# Fitting a helical minibinder to a leucine-rich repeat protein

How can a binder cover oily side chains while satisfying the charges and backbone polar groups among them? That is the problem posed by this site on a leucine-rich repeat-containing protein from Roseivirga pacifica, where phenylalanine, leucine and methionine lie beside acidic and basic residues. The binder is a helical miniprotein of 85 residues. All structures and binding effects described here are predicted by computation, not observed in experiments.

Target sequence: MPKMDRKEKRFWELFHGFKNEKAIPEVTDRLFYKEMELYDEHLEYISRRVKKVDRLEMNETYVTDTGLEALTKMERIKELQLKSLEGVTDAAIPVLSQIKGLELLHLGGTSVTVNGAKGLSAAANLNRLILSRGNATDAEIEALKAALPNCDVAVNP

Starting binder: SAKELRMVFMYIVNRMANQGVPDFELFQARAEAVYQRLAKRYKDNGLADDLEGLADAREEEMGKLGYDLSETVEIVKAEVRRRQQ

The predicted pose of the binder on its target:
């Protein structure tokens, strides 16, 4: 594994208490960053070291569409929670669809629309999707559900 | 500041969560209740800038509930000092 530079070392120590590369698990159950100063560049550090995670939660952080590209380098993310990330838009949908092993995706409070979420039909393993209704009509919600027939879709008000 | 008080809380909570605390939902509820009580006390007494004191108070209160925050509090205090340079 490559050695960490100073910025990456600070991230791992502050967010996790890991002092060196050997302390960072390649496979882990949960990475939890709710309400932290997590930015797009931090996802590069994570994807460089962690290959498989069951639950990755970054609700109410500062990650945007751009940062999510790093997650496609990981071998498996089962559950991804992006609640209230206003910088996550329909532009992220192709990237999210390429995340390996993704089973649950929470997009509530993001800028992703019901119509844009239809592109998640490309996410082969997705079986649970939560997002905000926004301005969507009942017909648009039904179209989303029809586009994702094997997915339990919850559209919250 | 109120934002900085919340930041100290969330760094502590998230770091504990990432280490695998038993009964995660109970831990979060207790940590939040302690935070709300201490943050109000610190703000009401003009101590909103005493981030290290808040971290120490959090360690004490959570310790009464059986949680050992000593390592995490040390790390957060070091970050507070770094930001104050």
């Amino acid at each position: 594994m490559p050695k960490m530079d100073r910025k990456e070392k600070r991230f791992w120590e502050l967010f996790h208490g890991f002092k060196n590369e050997k302390a960072i698990p390649e496979v882990t159950d949960r990475l939890f960053y709710k309400e932290m100063e997590l930015y797009d560049e931090h996802l590069e550090y994570i994807s460089r070291r962690v290959k498989k995670v069951d639950r990755l939660e970054m609700n109410e952080t500062y990650v945007t569409d751009t940062g999510l590209e790093a997650l496609t380098k990981m071998e498996r993310i089962k559950e991804l929670q992006l609640k209230s990330l206003e910088g996550v838009t329909d532009a992220a949908i192709p990237v999210l669809s390429q995340i390996k092993g993704l089973e649950l995706l929470h997009l509530g409070g993001t800028s992703v629309t019901v119509n844009g979420a239809k592109g998640l039909s490309a996410a082969a393993n997705l079986n649970r999707l939560i997002l905000s209704r926004g301005n969507a009509t009942d017909a648009e919600i039904e179209a989303l559900k029809a586009a994702l027939p094997n997915c339990d879709v919850a559209v919250n008000p | 500041s109120a934002k900085e008080l919340r930041m100290v809380f969330m760094y502590i909570v998230n770091r504990m969560a990432n280490q695998g605390v038993p009964d995660f939902e109970l831990f979060q509820a207790r940590a939040e209740a302690v935070y709300q009580r201490l943050a109000k006390r610190y703000k009401d007494n003009g101590l909103a800038d005493d981030l290290e004191g808040l971290a120490d108070a959090r360690e004490e209160e959570m310790g009464k509930l059986g949680y050992d925050l000593s390592e995490t509090v040390e790390i957060v205090k070091a970050e507070v000092r770094r930001r104050q340079q």

The site includes a target helix bearing R10 and E13 to H16, strand residues R30 to K34, and the loop residues that follow each. Every design makes a substitution in the incumbent, the best binder so far, and is compared with it.

## 1. F24Y

Q: What does F24Y, which adds a hydroxyl to a ring on binder helix 2, do?

A: It is predicted to be neutral. F24 rests against target R30 and F32. Tyrosine keeps only F32, while binder N18 picks up target L31. Either ring seems adequate, and F24 stays.

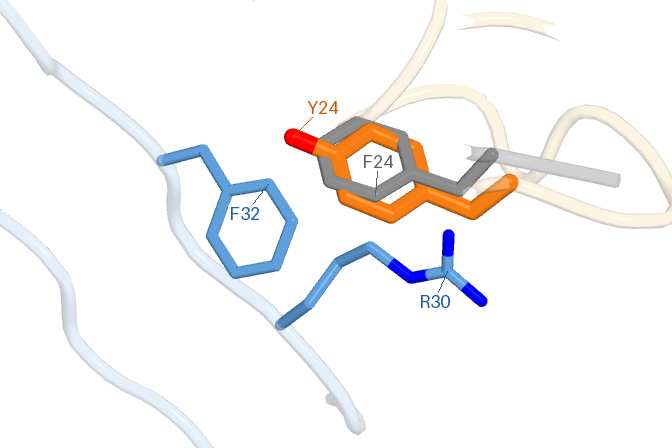
F24Y beside target R30 and F32, with the old side chain gray, the new one orange and target residues blue. Here and below, any dashes link polar atoms that lie close in one sampled model; the text counts only contacts that most of the models share.

## 2. N14S

Q: How does N14S, a shorter polar side chain on binder helix 1, fare?

A: Predicted binding is about the same. N14 lies against target F32, Y33 and M36 and hydrogen-bonds to the K34 backbone. Serine still touches F32 and M36 but bonds to the F32 backbone instead, and binder V13 also reaches F32. One backbone bond may replace the other. The incumbent keeps N14.

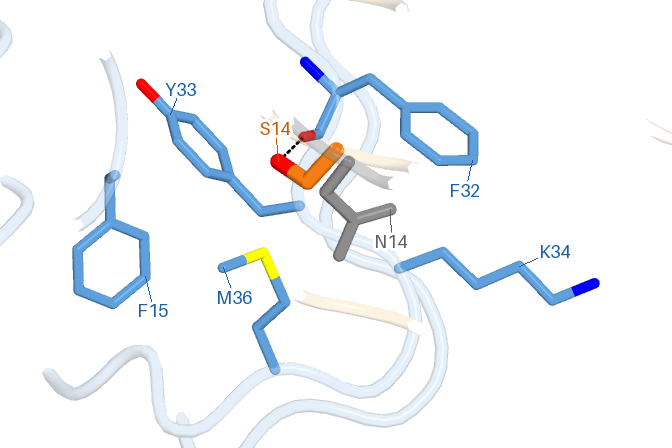
N14S with target F15, F32, Y33, K34 and M36.

## 3. N14Y

Q: What about an aromatic ring at the same position, N14Y?

A: This is expected to be a weaker binder, and it is set aside. No reliable bound arrangement emerges, so its contacts cannot be read. Tyrosine is plausibly too large for the space beside the target strand that asparagine and serine both fit.

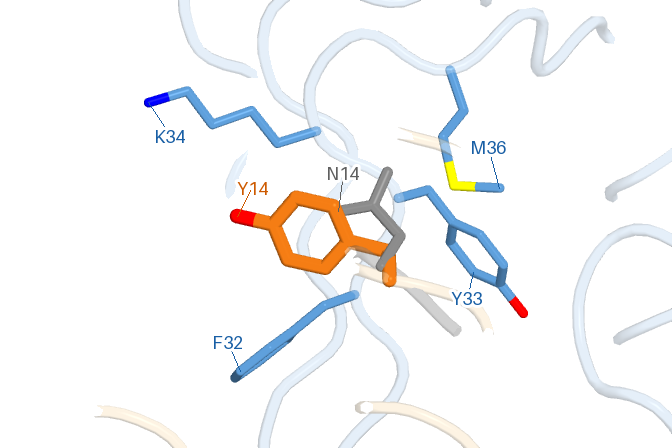
N14Y with target F32, Y33, K34 and M36.

## 4. R6F

Q: What follows from R6F, which trades a charge for a ring early in helix 1?

A: It is predicted to be deleterious. Binder R6 forms a salt bridge with target E35, and with phenylalanine the model cannot place the binder with confidence. A hydrocarbon ring offers a carboxylate no partner, which may explain the loss. R6 remains.

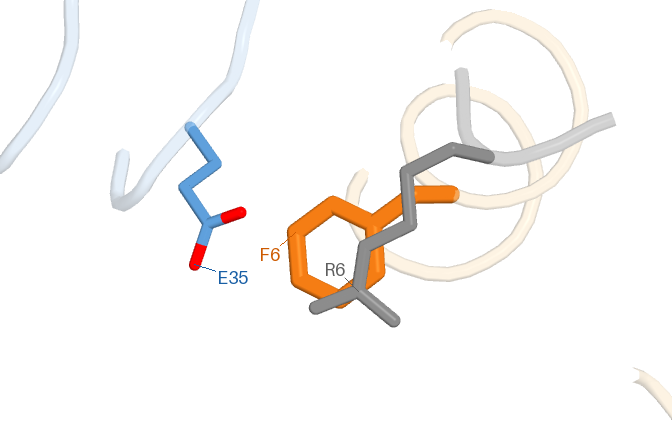
R6F near target E35.

## 5. E79M

Q: Does E79M, which removes an acid from binder helix 4, change anything?

A: The predicted effect is neutral. E79 leans on target L14, whereas methionine makes no consistent contact with the target. That touch on L14 therefore looks dispensable. The incumbent is unchanged.

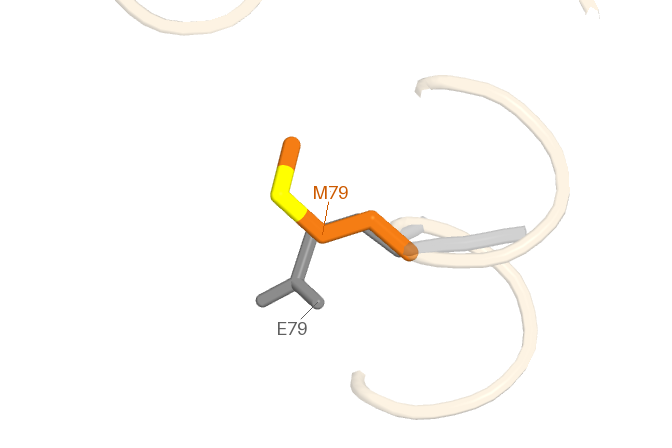
E79M with the old binder laid onto the new pose, and no target residue close enough to be drawn.

## 6. A17K

Q: How does A17K, a long basic side chain on helix 1, compare?

A: Predicted binding hardly moves. Alanine already touches target F32. Lysine preserves this and adds a backbone hydrogen bond to target R30, showing that an extra contact need not bring a predicted gain. A17 is retained.

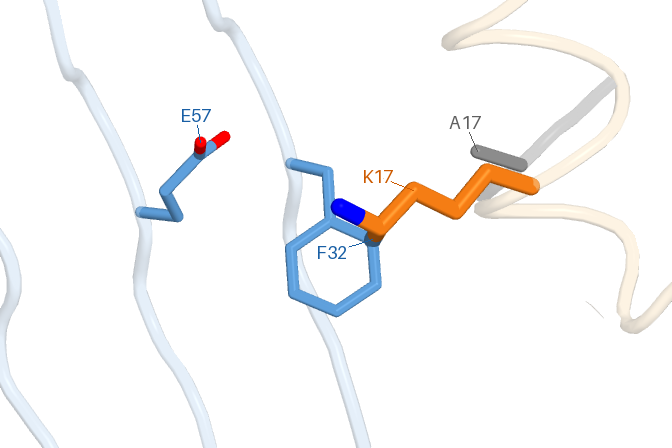
A17K with target F32 and E57.

## 7. E79S

Q: What happens when the helix 4 glutamate is shortened by E79S?

A: Predicted binding is weaker, and the docking becomes uncertain, so E79 stays. Losing the acid or its contact with target L14 is an insufficient explanation, since methionine lost both without penalty. Serine favors helices less than either residue and may unsettle helix 4, but the contacts cannot confirm this.

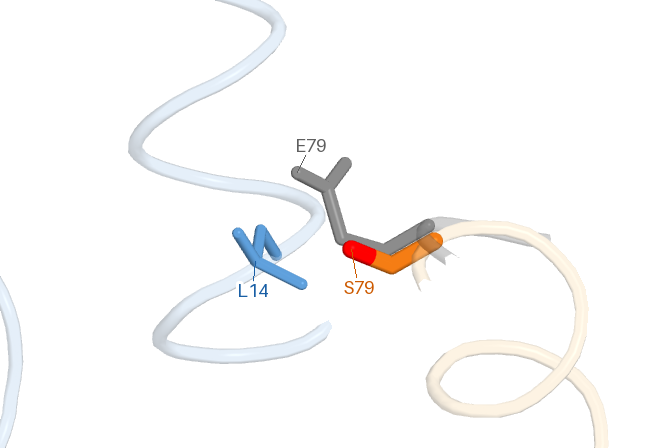
E79S near target L14.

## 8. K3F

Q: What is the effect of K3F, at the start of helix 1?

A: It is predicted to be neutral and is not adopted. Lysine and phenylalanine both merely graze target Y62, suggesting a peripheral position. Binder N14 gains a hydrogen bond to the target Y33 backbone, without evident benefit.

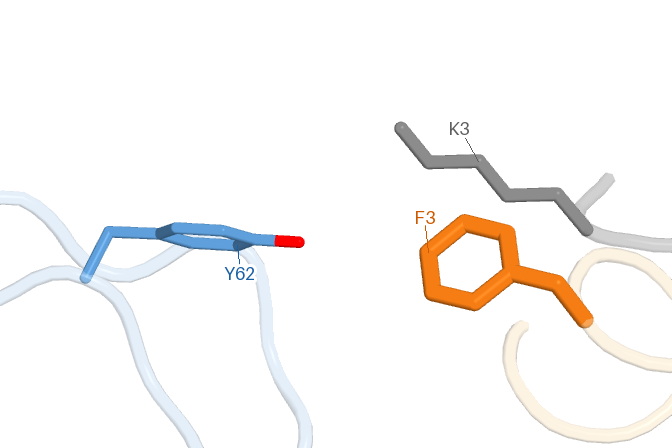
K3F near target Y62.

## 9. Y11M

Q: How does Y11M, exchanging a ring on helix 1 for a flexible chain, turn out?

A: It is predicted to be beneficial, and this design becomes the incumbent. Y11 contacts target L14, F15 and M36, while M11 touches only M36. Binder N14 gains the bond to the Y33 backbone, but that also appeared with the neutral K3F, so the contacts do not explain the gain. Perhaps methionine lets the helix settle more comfortably than a rigid ring with a hydroxyl does.

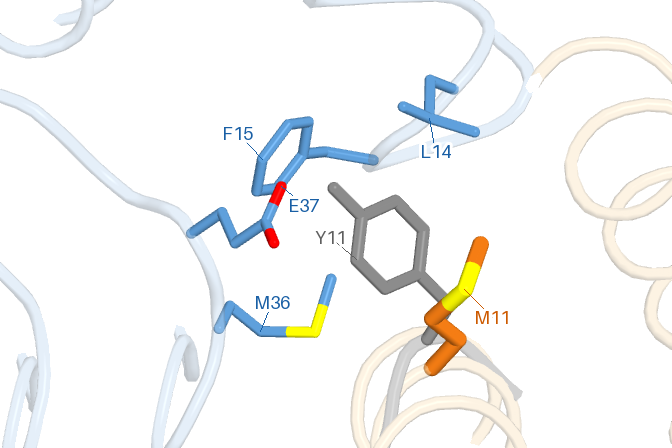
Y11M with target L14, F15, M36 and E37.

## 10. N14R

Q: With M11 in place, what does the long, positive side chain of N14R do?

A: This design is expected to be a much weaker binder and is dropped. In the incumbent, N14 nestles against target F32, Y33 and M36 and bonds to the backbone of Y33 and K34. Arginine yields no trustworthy complex. As with tyrosine, bulk is a likely cause, here possibly compounded by burying a charge.

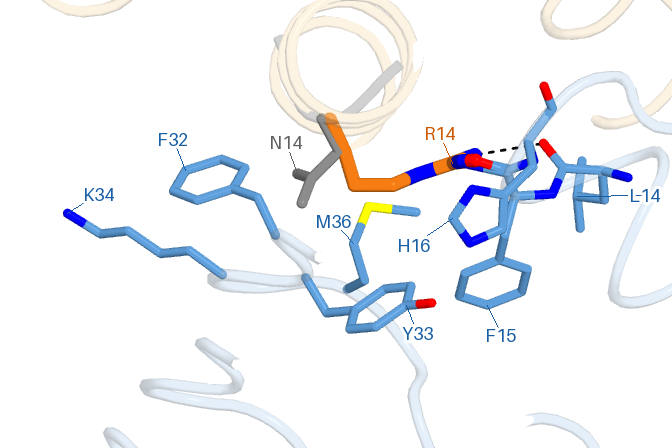
N14R with target L14, F15, H16, F32, Y33, K34 and M36.

## 11. R6Y

Q: How does R6Y, a ring with a polar tip, perform on helix 1?

A: It is predicted to be strongly deleterious. The binder's placement is again uncertain without the salt bridge to target E35. Tyrosine can donate a hydrogen bond, but both aromatic replacements lack arginine's charge and flexible reach, which E35 appears to favor. R6 is kept.

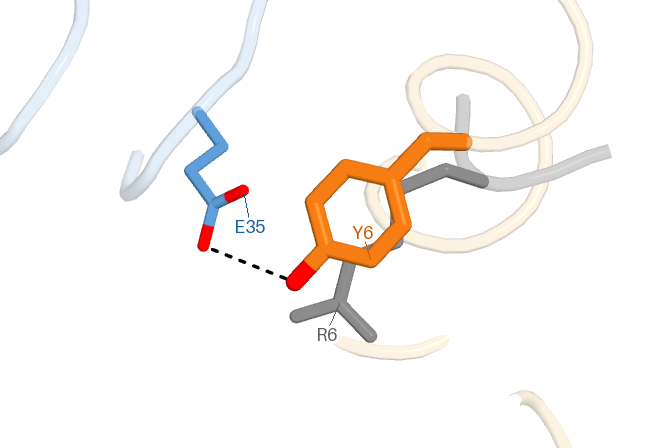
R6Y near target E35.

## 12. N14E

Q: What does a negative charge on helix 1, N14E, bring?

A: Predicted binding is weaker, with no dependable model of the complex. Glutamate is longer than asparagine and cannot donate a side-chain hydrogen bond to the target backbone. Taken together, the variants suggest that this position needs something small, uncharged and polar. N14 stays.

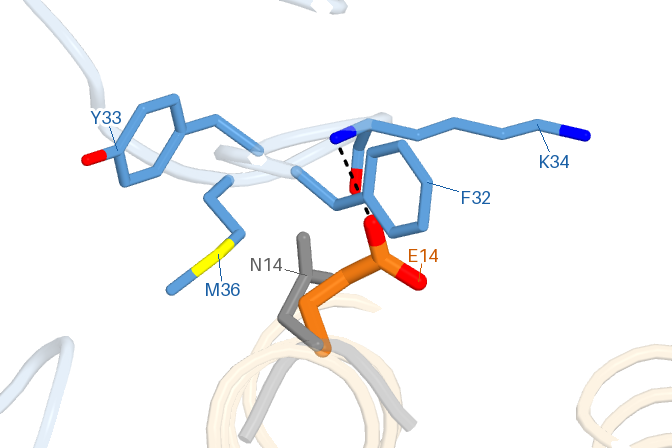
N14E with target F32, Y33, K34 and M36.

## 13. A17M

Q: What comes of A17M, a longer nonpolar side chain on helix 1?

A: It is predicted to be neutral. Like lysine, methionine keeps the contact with target F32 and adds a backbone hydrogen bond to R30. The position seems to have room for long side chains without rewarding them, and alanine remains.

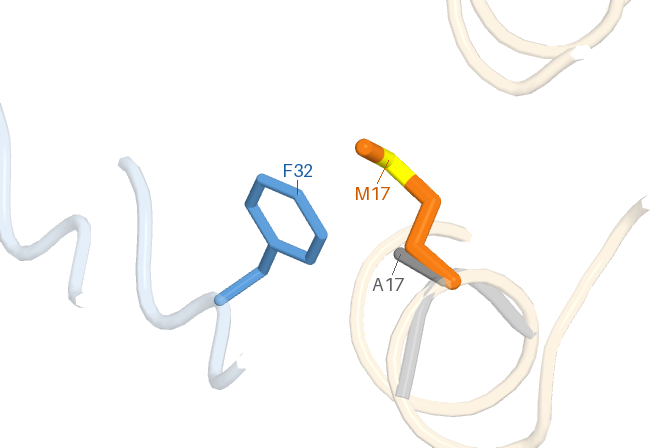
A17M beside target F32.

## 14. R15I

Q: How does R15I, replacing a charge on helix 1 with a branched hydrocarbon, fare?

A: Predicted binding is much stronger, making this the new incumbent. R15 was hydrogen-bonding to the backbone of target E13 and L14 and touching H16. Isoleucine instead sits against L14, F15 and H16. Binder N18 and Q19 gain hydrogen bonds to the backbone of target F15 and H16, respectively, while binder N14 loses its hold on Y33.

The likely lesson is that this largely nonpolar patch prefers a compact hydrophobic cover to a charge that is costly to pull from water. Neighboring amides can then serve the backbone.

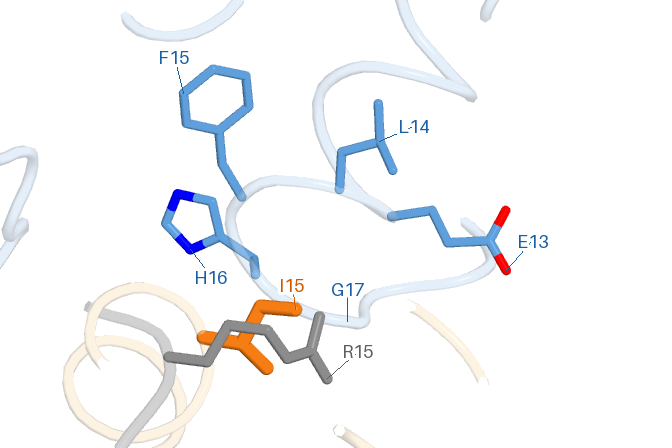
R15I with target E13, L14, F15, H16 and G17.

## 15. E71R

Q: What does reversing a charge on helix 4, E71R, do?

A: The design is expected to bind about as well as the incumbent. E71 only brushes target K19. Arginine hydrogen-bonds to the target G17 backbone but brings its positive charge near K19. These effects may cancel, or both may be minor. E71 stays.

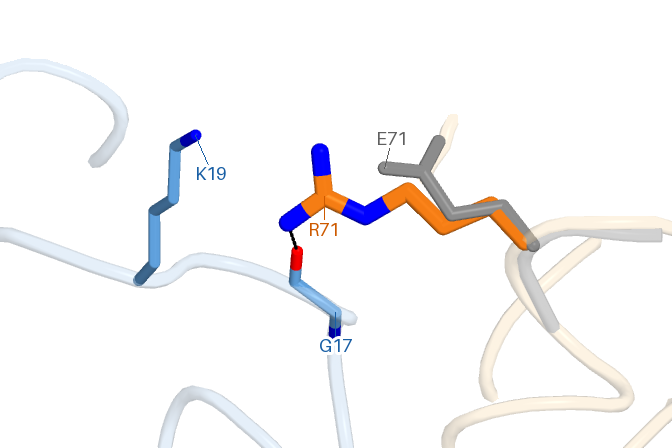
E71R with target G17 and K19.

## 16. E71G

Q: And if that side chain is removed altogether by E71G?

A: This too is predicted to be neutral, and it is not carried forward. Glycine has no lasting contact with the target. Since an acid, a base and no side chain all fare alike, position 71 probably contributes little.

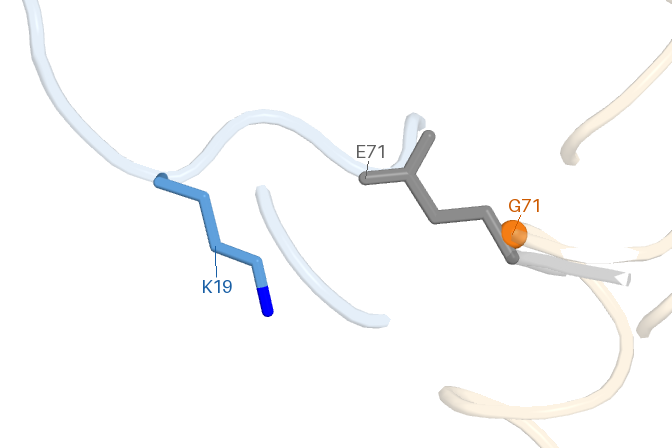
E71G near target K19.

## 17. M10Q

Q: How does M10Q, a polar side chain of similar length on helix 1, compare?

A: It is predicted to be deleterious. M10 lies along target K34 and E35. Glutamine keeps the E35 contact but exchanges packing on K34 for a hydrogen bond to its backbone. Binder M11 and N14 gain contacts with target L14 and Y33, without making up the difference. Charged residues have nonpolar stems, and methionine probably covers these better than an amide does. M10 is retained.

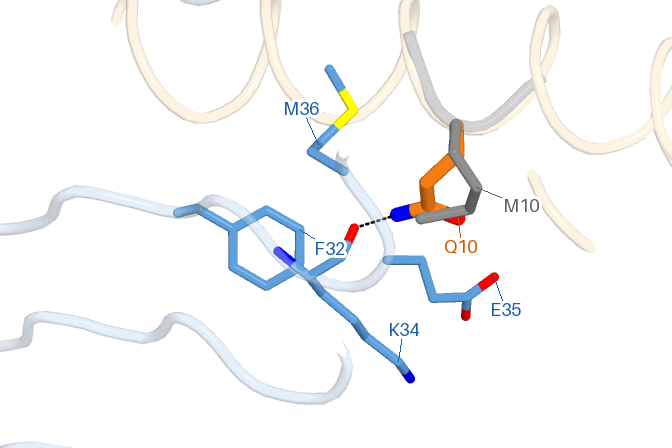
M10Q with target F32, K34, E35 and M36.

## 18. I15A

Q: What is the result of trimming the helix 1 isoleucine with I15A?

A: This is expected to be a much weaker binder, so I15 stays. Alanine loses target L14 and scarcely reaches F15 and H16. Binder M11 picks up L14, and N14 regains its packing and hydrogen bond with Y33, but these do not compensate. Being uncharged is apparently insufficient here: the side chain also needs enough nonpolar volume to cover the patch.

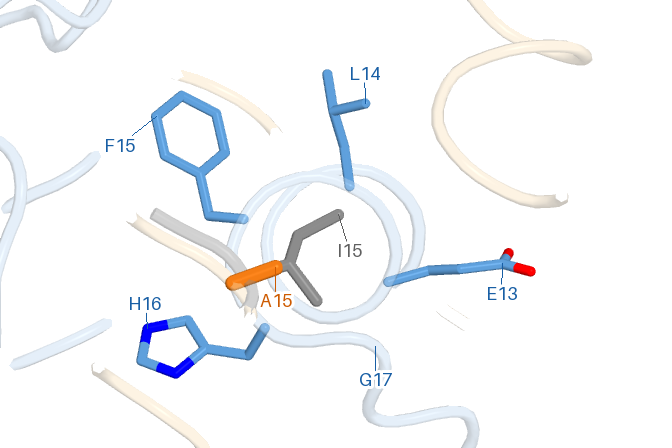
I15A with target E13, L14, F15, H16 and G17.

## What this target wants from a binder

The best design overall is design 14, carrying Y11M/R15I. It is expected to be a much stronger binder than the start, and its interface is modelled with confidence.

Final binder: SAKELRMVFMMIVNIMANQGVPDFELFQARAEAVYQRLAKRYKDNGLADDLEGLADAREEEMGKLGYDLSETVEIVKAEVRRRQQ

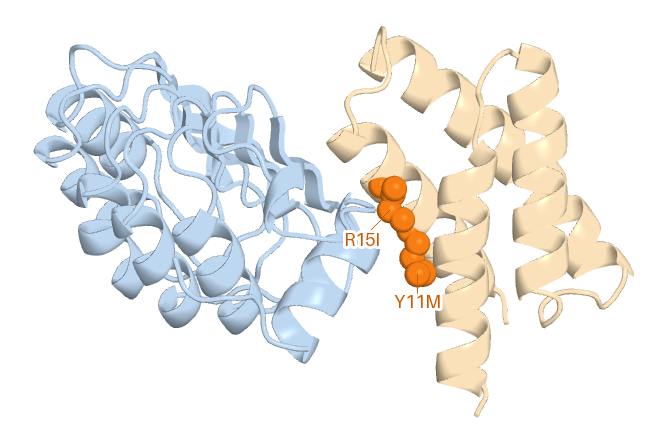
The whole final complex, with the target pale blue, the binder pale orange and the side chains that differ from the start as orange spheres.

The predictions favor an interface carried mainly by binder helix 1. Position 15 calls for a substantial hydrophobic side chain over target L14, F15 and H16, with isoleucine preferred to arginine or alanine. Methionine is favored over tyrosine at 11, against target M36, and over glutamine at 10, along K34 and E35.

Polar residues have specific places too. The predictions favor arginine at 6, paired with target E35, and a small uncharged polar residue, asparagine or serine, at 14 beside the target strand. Binder N18 and Q19 bond to the target backbone, though neither was varied.

Binder positions 3, 17, 24 and 71 tolerate the substitutions tried. On helix 4, E79 and R83 finish in salt bridges with target R10 and E37, although methionine was acceptable at 79 in the starting binder. The predictions argue against aromatic rings at 6, bulk or charge at 14, and serine at 79. They also caution against judging a design by added hydrogen bonds alone, since these accompany gains, ties and losses alike.